User: The target is a bacterial Mop domain-containing protein, and the binder is an antibody Fv.

Target: MAAFVGTETIVPGRVQEVADGLAAVKVGERLIEAGGEVAAGDGVLVCIRPEDVTLGPPGDGGPTSARNRLPATVTRITPAGPWVRVELDAGFPLVALITKQSLEELSLAPGSAAVATLKATAVHLIRRQVTGDR

Starting Fv: VH: QVQLVQSGAEVKKPGASVKVSCKASGYTSDYNTTHWVRQAPGQGLEWMGNIYHSSGLTNYAEKFKNRVTMTRDTSISTAYMELSRLRSDDTAVYYCARTYGGSPKLYWGQGTLVTVSS VL: DIVMTQSPLSLPVTPGEPASISCRSSQNLEDIFEIWYFEWYLQKPGQSPQLLIYKDSNRDSGVPDRFSGSGSGTDFTLKISRVEAEDVGVYYCFQRGHDTSTFGQGTKVEIK

Modelled complex:
Amino acid sequence: MAAFVGTETIVPGRVQEVADGLAAVKVGERLIEAGGEVAAGDGVLVCIRPEDVTLGPPGDGGPTSARNRLPATVTRITPAGPWVRVELDAGFPLVALITKQSLEELSLAPGSAAVATLKATAVHLIRRQVTGDR
Amino acid sequence: QVQLVQSGAEVKKPGASVKVSCKASGYTSDYNTTHWVRQAPGQGLEWMGNIYHSSGLTNYAEKFKNRVTMTRDTSISTAYMELSRLRSDDTAVYYCARTYGGSPKLYWGQGTLVTVSS
Amino acid sequence: DIVMTQSPLSLPVTPGEPASISCRSSQNLEDIFEIWYFEWYLQKPGQSPQLLIYKDSNRDSGVPDRFSGSGSGTDFTLKISRVEAEDVGVYYCFQRGHDTSTFGQGTKVEIK
Repeated sequence: MAAFVGTETIVPGRVQEVADGLAAVKVGERLIEAGGEVAAGDGVLVCIRPEDVTLGPPGDGGPTSARNRLPATVTRITPAGPWVRVELDAGFPLVALITKQSLEELSLAPGSAAVATLKATAVHLIRRQVTGDR
Repeated sequence: QVQLVQSGAEVKKPGASVKVSCKASGYTSDYNTTHWVRQAPGQGLEWMGNIYHSSGLTNYAEKFKNRVTMTRDTSISTAYMELSRLRSDDTAVYYCARTYGGSPKLYWGQGTLVTVSS
Repeated sequence: DIVMTQSPLSLPVTPGEPASISCRSSQNLEDIFEIWYFEWYLQKPGQSPQLLIYKDSNRDSGVPDRFSGSGSGTDFTLKISRVEAEDVGVYYCFQRGHDTSTFGQGTKVEIK
């Protein structure tokens, strides 16, 4: 049985605006679109599963239904059973899970640029309590 | 066509610090990585560390990790390396080597001579 | 940190002769990942290092085809099929790891 990756992307963010059921959430210097019952000004945890992150080559891709397109740099590559776990600097730490074939096709190495894409429906928000950081 | 320009030569006394800069000409990407490498007179190349520009994540060679700090300012396309508690054996040319265009290929600056003498 | 060991450290050559430089890593790079970035650099007198070979066997743009790289695991080799006068300088192997990276000690190639 392949080892399940024990680390998901879980990073703090702040909801900047909500329109048409989508929240724009600031994470570091990036904006990430997510669905959820949140309001502007809310502190949240932004949760992204590694298997929901698609990696592609740098540059402009064609149109997709994925709302989030994050330029990133590969920082670490490790085996994860039949998969490869790719850590990225997307302005915040991001993890993707890809096949070894995809790793080879994209020629990824530490320092390589990639573009991470994910749908807004794959970004999960957990509201934090307003009263303070703990 | 990337050009890297490093700050000028410096003379320092033992115990001081030095901060070397590395600016990319005509370049405005925040997913670059900068490596710092030094070369003492008559010696080989020695990797000191790197920095990922987007978040500022750093990795330092064990030899330097307690004395080196690498930073960057993405607004002016500049990376920095600061080495503290200088000793005479820190006299070296300090190079930056930087990625460009999404490729992991490194482009090298001209080098900065740092001389540490009492 | 991984140690990279080059041999020979000094290599006097006659123009037209072949040359071979080896680089051995303290860890098996295949066990870490075949995708670790392994490079060869040439530093000519008074110049910054210049890339010759990346990903162990790929020549950089503008590098003559007399240069070739090969190897895997712990053993890597740079070959120059016919040394020319412009090839003098110090050659370095370089491994780019996940966390830290390491140069070999250098091999000085000079004309006899």

Where is the site?

Model: It spans the target's strands around T73–P79 and G111–A113, the helix carrying K100, and nearby loops. VH sits by T73, D89 and A113, and VL by R76, P79 and K100. Numbering is sequential along each chain; residues labelled VH or VL are the antibody's, and the rest are the target's. All structures and outcomes here are model predictions, untested by experiment.

User: What does VH P104G do?

Model: It is predicted to bind better and becomes the incumbent. The CDR-H3 proline rests against G111 and S112, which glycine only grazes. VH N32 and VH T99 gain hydrogen bonds to T73 and G111, while VH D30 and VH S54 release R30, and VH G102 loses its backbone bond to A113. Added flexibility probably lets the loop resettle.

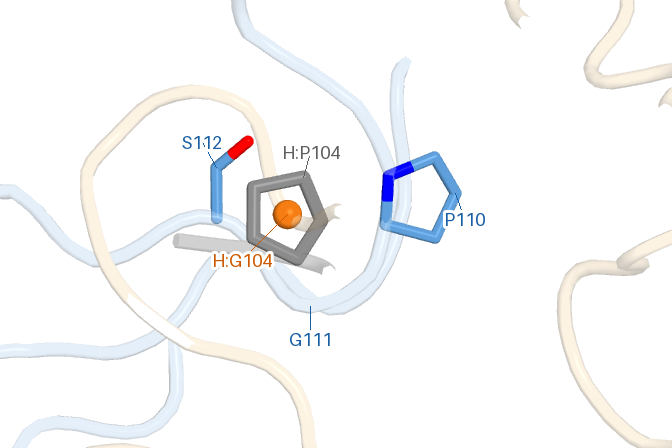
VH P104G beside P110, G111 and S112, with the old side chain gray, the new one orange and target residues blue. Dashes in these pictures mark polar contacts in a single prediction; the description keeps to bonds found in a majority of the models.

User: And VL H98E?

Model: The calculation strongly disfavors it. This CDR-L3 histidine lies against R76 and hydrogen-bonds to it. Glutamate looks like a natural partner for arginine, yet no reliable pose emerges, suggesting that the ring matters.

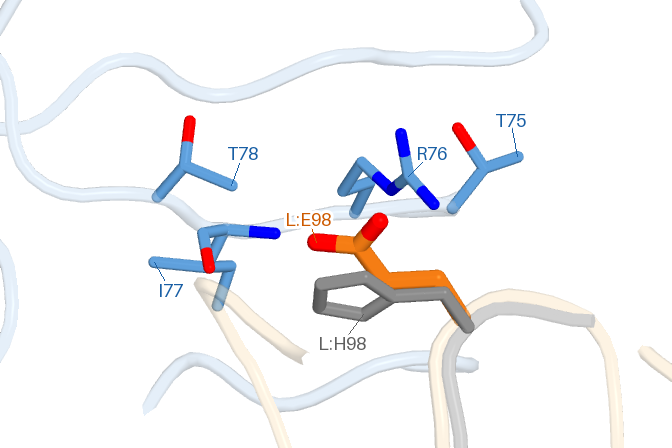
VH and VL in the earlier pose, with VL H98E overlaid near R76 and I77.

User: What about VH T33I+Y52R+G101Y?

Model: Predicted affinity decreases sharply, and the pose changes. VH R52 trades the tyrosine's contacts with T73 and T75 for E29, R30 and L31, and VH I33 also meets E29. VH Y101 spreads over P58, P71 and their neighbors, without glycine's backbone bond to A113. No single swap can be blamed.

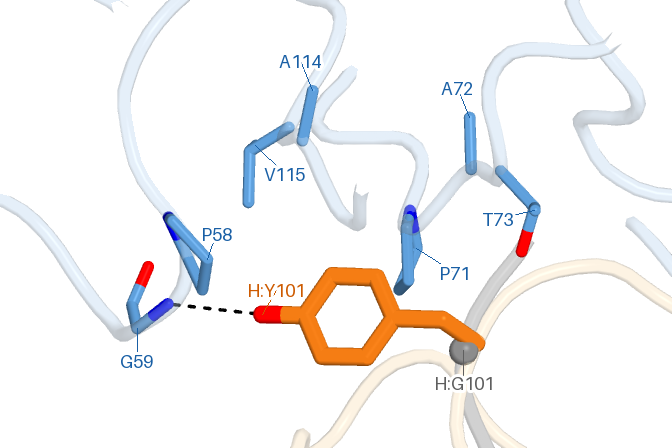
VH G101Y near P58, P71 and T73, with the old binder laid onto the new pose.

User: VH G102V?

Model: It is predicted to bind much more weakly. Valine keeps glycine's backbone bond to S112 and adds contact with P57 and P58, but VH N32 loses its bond to T73. A side chain here may nudge VH out of register.

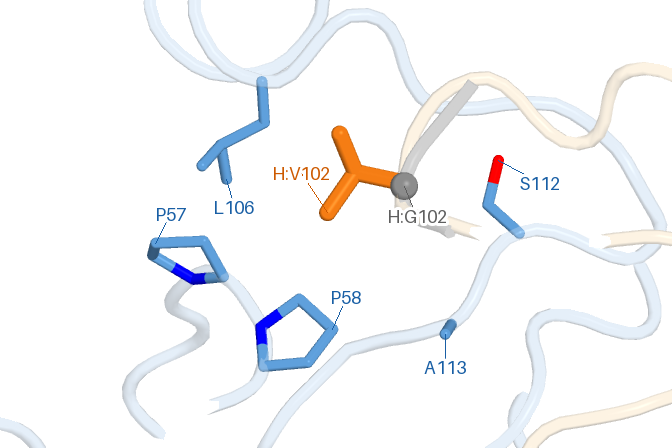
VH G102V beside P57, P58 and S112.

User: How does VL E34M fare?

Model: Predicted affinity is essentially unchanged, so the incumbent stays. The CDR-L1 glutamate touches P79 and forms a salt bridge with K100; methionine nestles against T78, P79, V84 and K100. Nonpolar contact apparently offsets the lost charge pair.

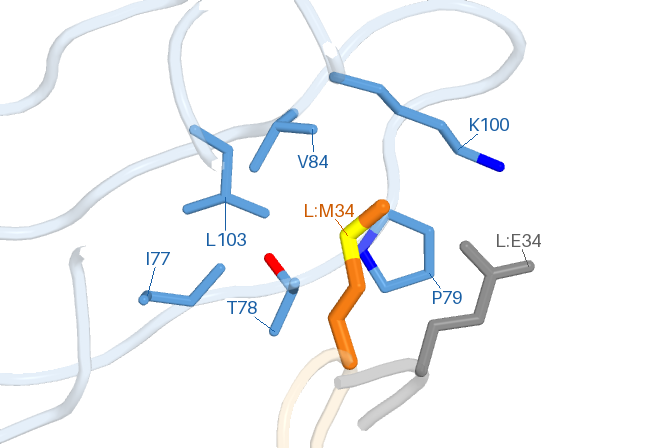
VL E34M among T78, P79, V84 and K100.

User: And VH Y31F+N32K+G102D?

Model: This design is predicted to bind far worse, with no dependable pose. Phenylalanine lacks the hydroxyl that VH Y31 can offer R30, and the other swaps alter residues whose backbones bond to T73 and S112. Their effects cannot be separated.

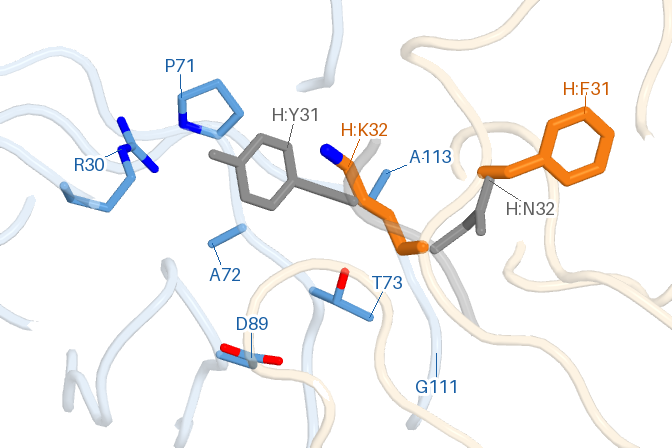
VH Y31F+N32K overlaid on the earlier pose near R30, P71 and T73.

User: What about VH Y52R alone?

Model: It is predicted to diminish binding greatly, leaving the pose uncertain. The CDR-H2 tyrosine covers T73 and T75, a surface that probably suits a flat ring better than a flexible, charged chain.

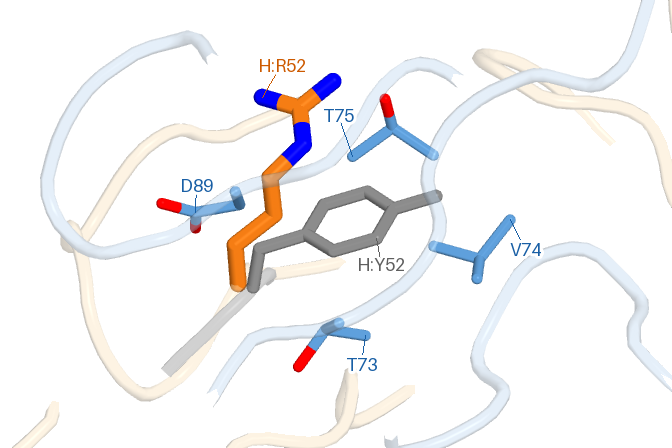
VH Y52R overlaid on the earlier pose near T73, T75 and D89.

User: VH Y27W+G102I with VL D99S?

Model: Predicted affinity decreases steeply. VH position 27 makes no lasting contact either way, and VL S99 gives up a light touch on R76. VH I102 keeps the S112 bond and reaches P57, L106 and L108, while VL loses contacts with P79, K100 and L103. Bulk at VH 102 is a suspect, though not isolated here.

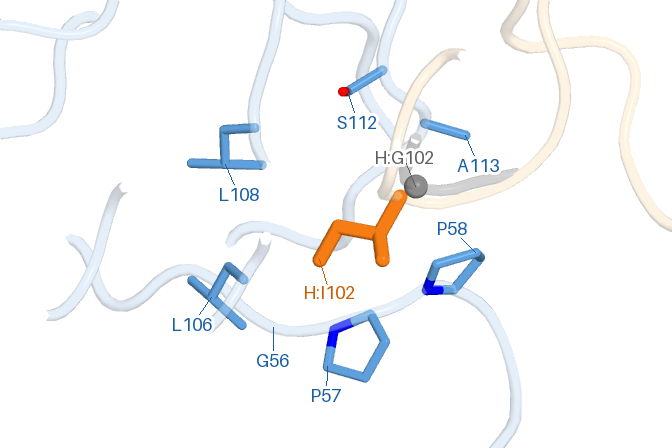
VH G102I near P57, L106, L108 and S112.

User: And VH S55Q+G101V with VL Y37M?

Model: The calculation heavily disfavors the combination and finds no convincing pose. In the incumbent, VH S55 hydrogen-bonds to D89, VH G101 pairs backbones with A113, and VL Y37 lies against I77, A109 and P110. Disturbing any of these could be responsible.

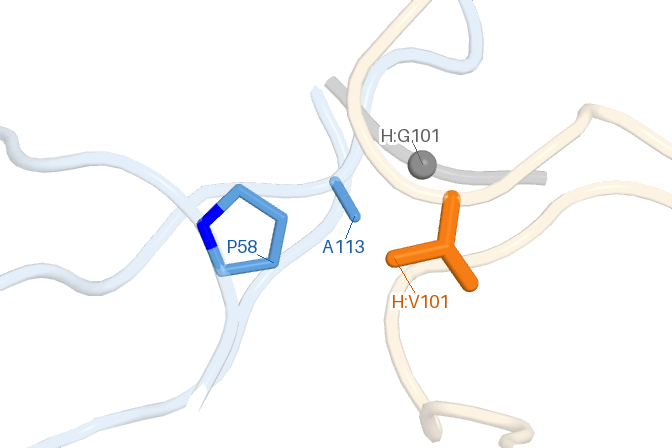
VH G101V overlaid on the earlier pose near P58 and A113.

User: What does VL H98D do?

Model: It is predicted to bind far more weakly, again without a trustworthy pose. Neither acid replaces histidine against R76, so its shape and hydrogen bonding seem to count for more than opposite charge.

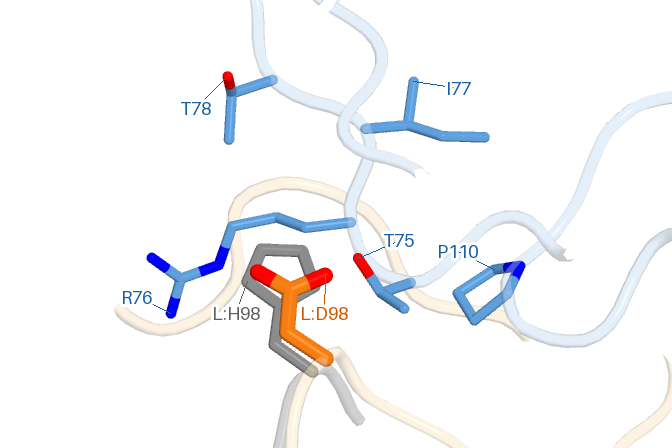
VL H98D overlaid on the earlier pose near R76 and I77.

User: VL R96L?

Model: This swap is predicted to boost binding, making a new incumbent. The CDR-L3 arginine only brushes P110, whereas leucine settles against it, plausibly a better match for proline's nonpolar ring. The gain comes despite VL E34 losing P79 and K100, and VL I35 losing L103.

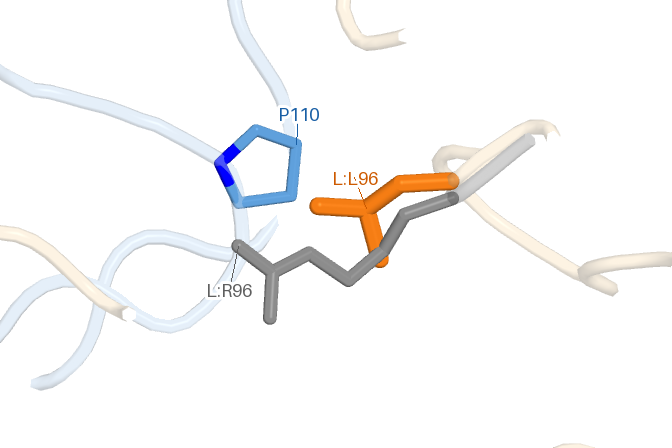
VL R96L beside P110.

User: How about VH G102K?

Model: It is predicted to bind worse. Lysine reaches P58, but the backbone bond to S112 disappears. Every replacement here appears in a disfavored design, suggesting that the loop needs glycine's small size or backbone freedom.

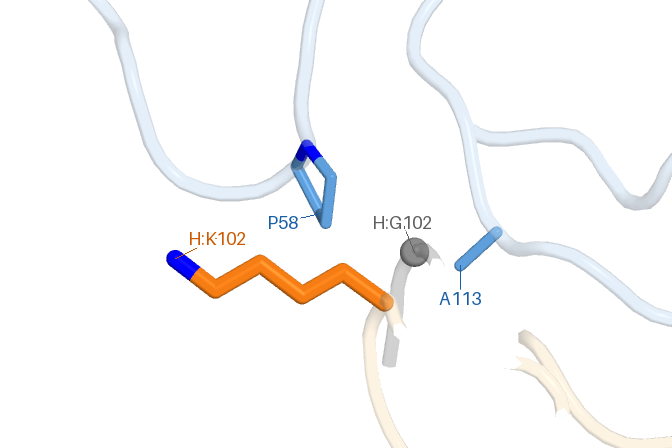
VH G102K near P58 and A113.

User: And VL Y37L?

Model: Predicted affinity decreases markedly. The CDR-L1 tyrosine spans I77, L108, A109 and P110 and hydrogen-bonds to the L108 backbone. Leucine retains only P110, presumably because it lacks both the reach and the hydroxyl.

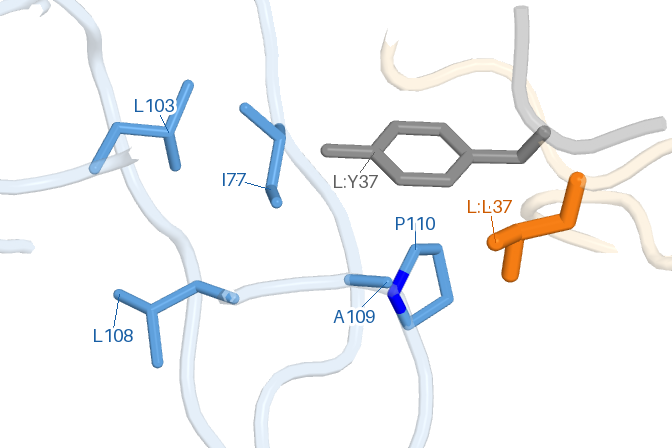
VL Y37L near I77, L108, A109 and P110.

User: What about VH T33S+H53M+S103Q?

Model: The calculation favors this design, and it becomes the incumbent. VH S33 still skims T73 but no longer G111, VH M53 loses a faint contact with D89, and VH Q103 grazes S107, A109 and S112 as serine does. VH Y31 gains A90 while VH S55 leaves G91. These small shifts do not explain the gain or single out a swap.

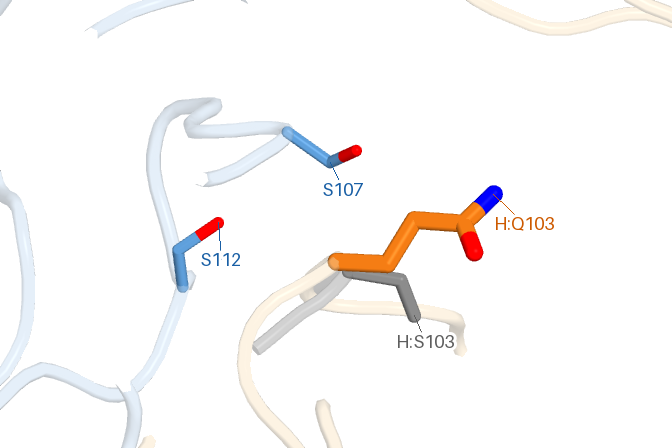
VH S103Q near S107 and S112.

User: VL I35E+Y37R+L96T?

Model: It is predicted to bind much worse. VL position 35 moves from E104 to I77 and A109, VL R37 loses the tyrosine's broad packing and L108 bond, and VL T96 hardly reaches P110. VL H98 also loses its bond to I77. Together, these polar swaps probably suit this largely nonpolar patch poorly.

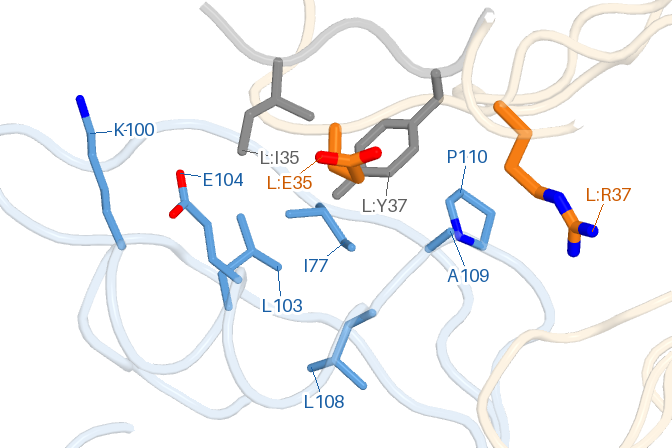
VL Y37R+I35E near I77, E104, L108 and P110.

User: And VH T99P with VL D31T+F33N?

Model: The set is predicted to diminish binding substantially. VH P99 still touches G111 but cannot donate a hydrogen bond as threonine does. VL F33 lies against P82, W83, V84 and K100, of which asparagine keeps only K100, while VL T31 adds just a glancing contact with P79. VH G101 also loses its A113 bond. Several of these losses may contribute.

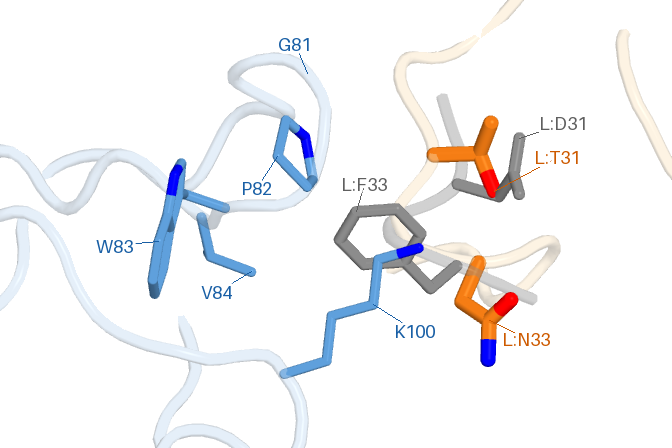
VL F33N+D31T near P82, W83, V84 and K100.

User: Which design comes out best?

Model: The one carrying VH T33S+H53M+S103Q+P104G and VL R96L. It is predicted to bind far more tightly than the start, with a confidently modelled interface.

Final Fv: VH: QVQLVQSGAEVKKPGASVKVSCKASGYTSDYNSTHWVRQAPGQGLEWMGNIYMSSGLTNYAEKFKNRVTMTRDTSISTAYMELSRLRSDDTAVYYCARTYGGQGKLYWGQGTLVTVSS VL: DIVMTQSPLSLPVTPGEPASISCRSSQNLEDIFEIWYFEWYLQKPGQSPQLLIYKDSNRDSGVPDRFSGSGSGTDFTLKISRVEAEDVGVYYCFQLGHDTSTFGQGTKVEIK

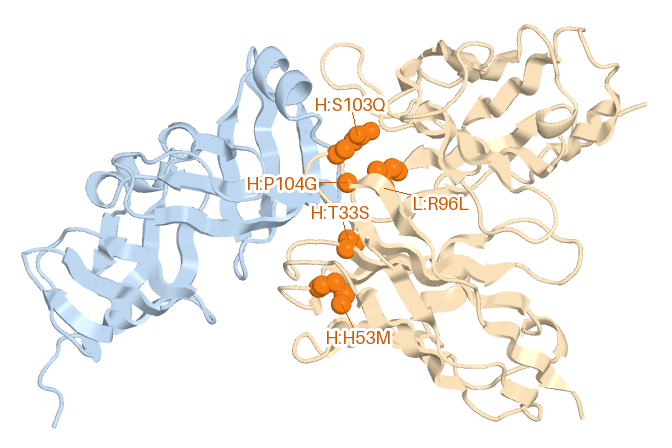
The final complex, with the target pale blue, the binder pale orange and side chains that differ from the start as orange spheres.

User: What does this target want from a binder?

Model: The predictions favor a flexible CDR-H3 close to the target's G111–A113 backbone, with glycine at VH 102 and 104. Single swaps also support tyrosine at VH 52 over T73 and T75, tyrosine at VL 37 by L108–P110, histidine at VL 98 against R76, and nonpolar leucine at VL 96 on P110.

VH Y31, N32, S55, T99 and G101 supply hydrogen bonds, and VL F33 covers P82–V84, though these are only changed in combinations. VL K55 and VL D99 pair with E104 and R76, while VL 34 tolerates glutamate or methionine.

The calculations argue against side chains at VH 102, acids at VL 98, and giving up the tyrosine at VH 52 or VL 37, even where a replacement promises extra contact or a charge pair.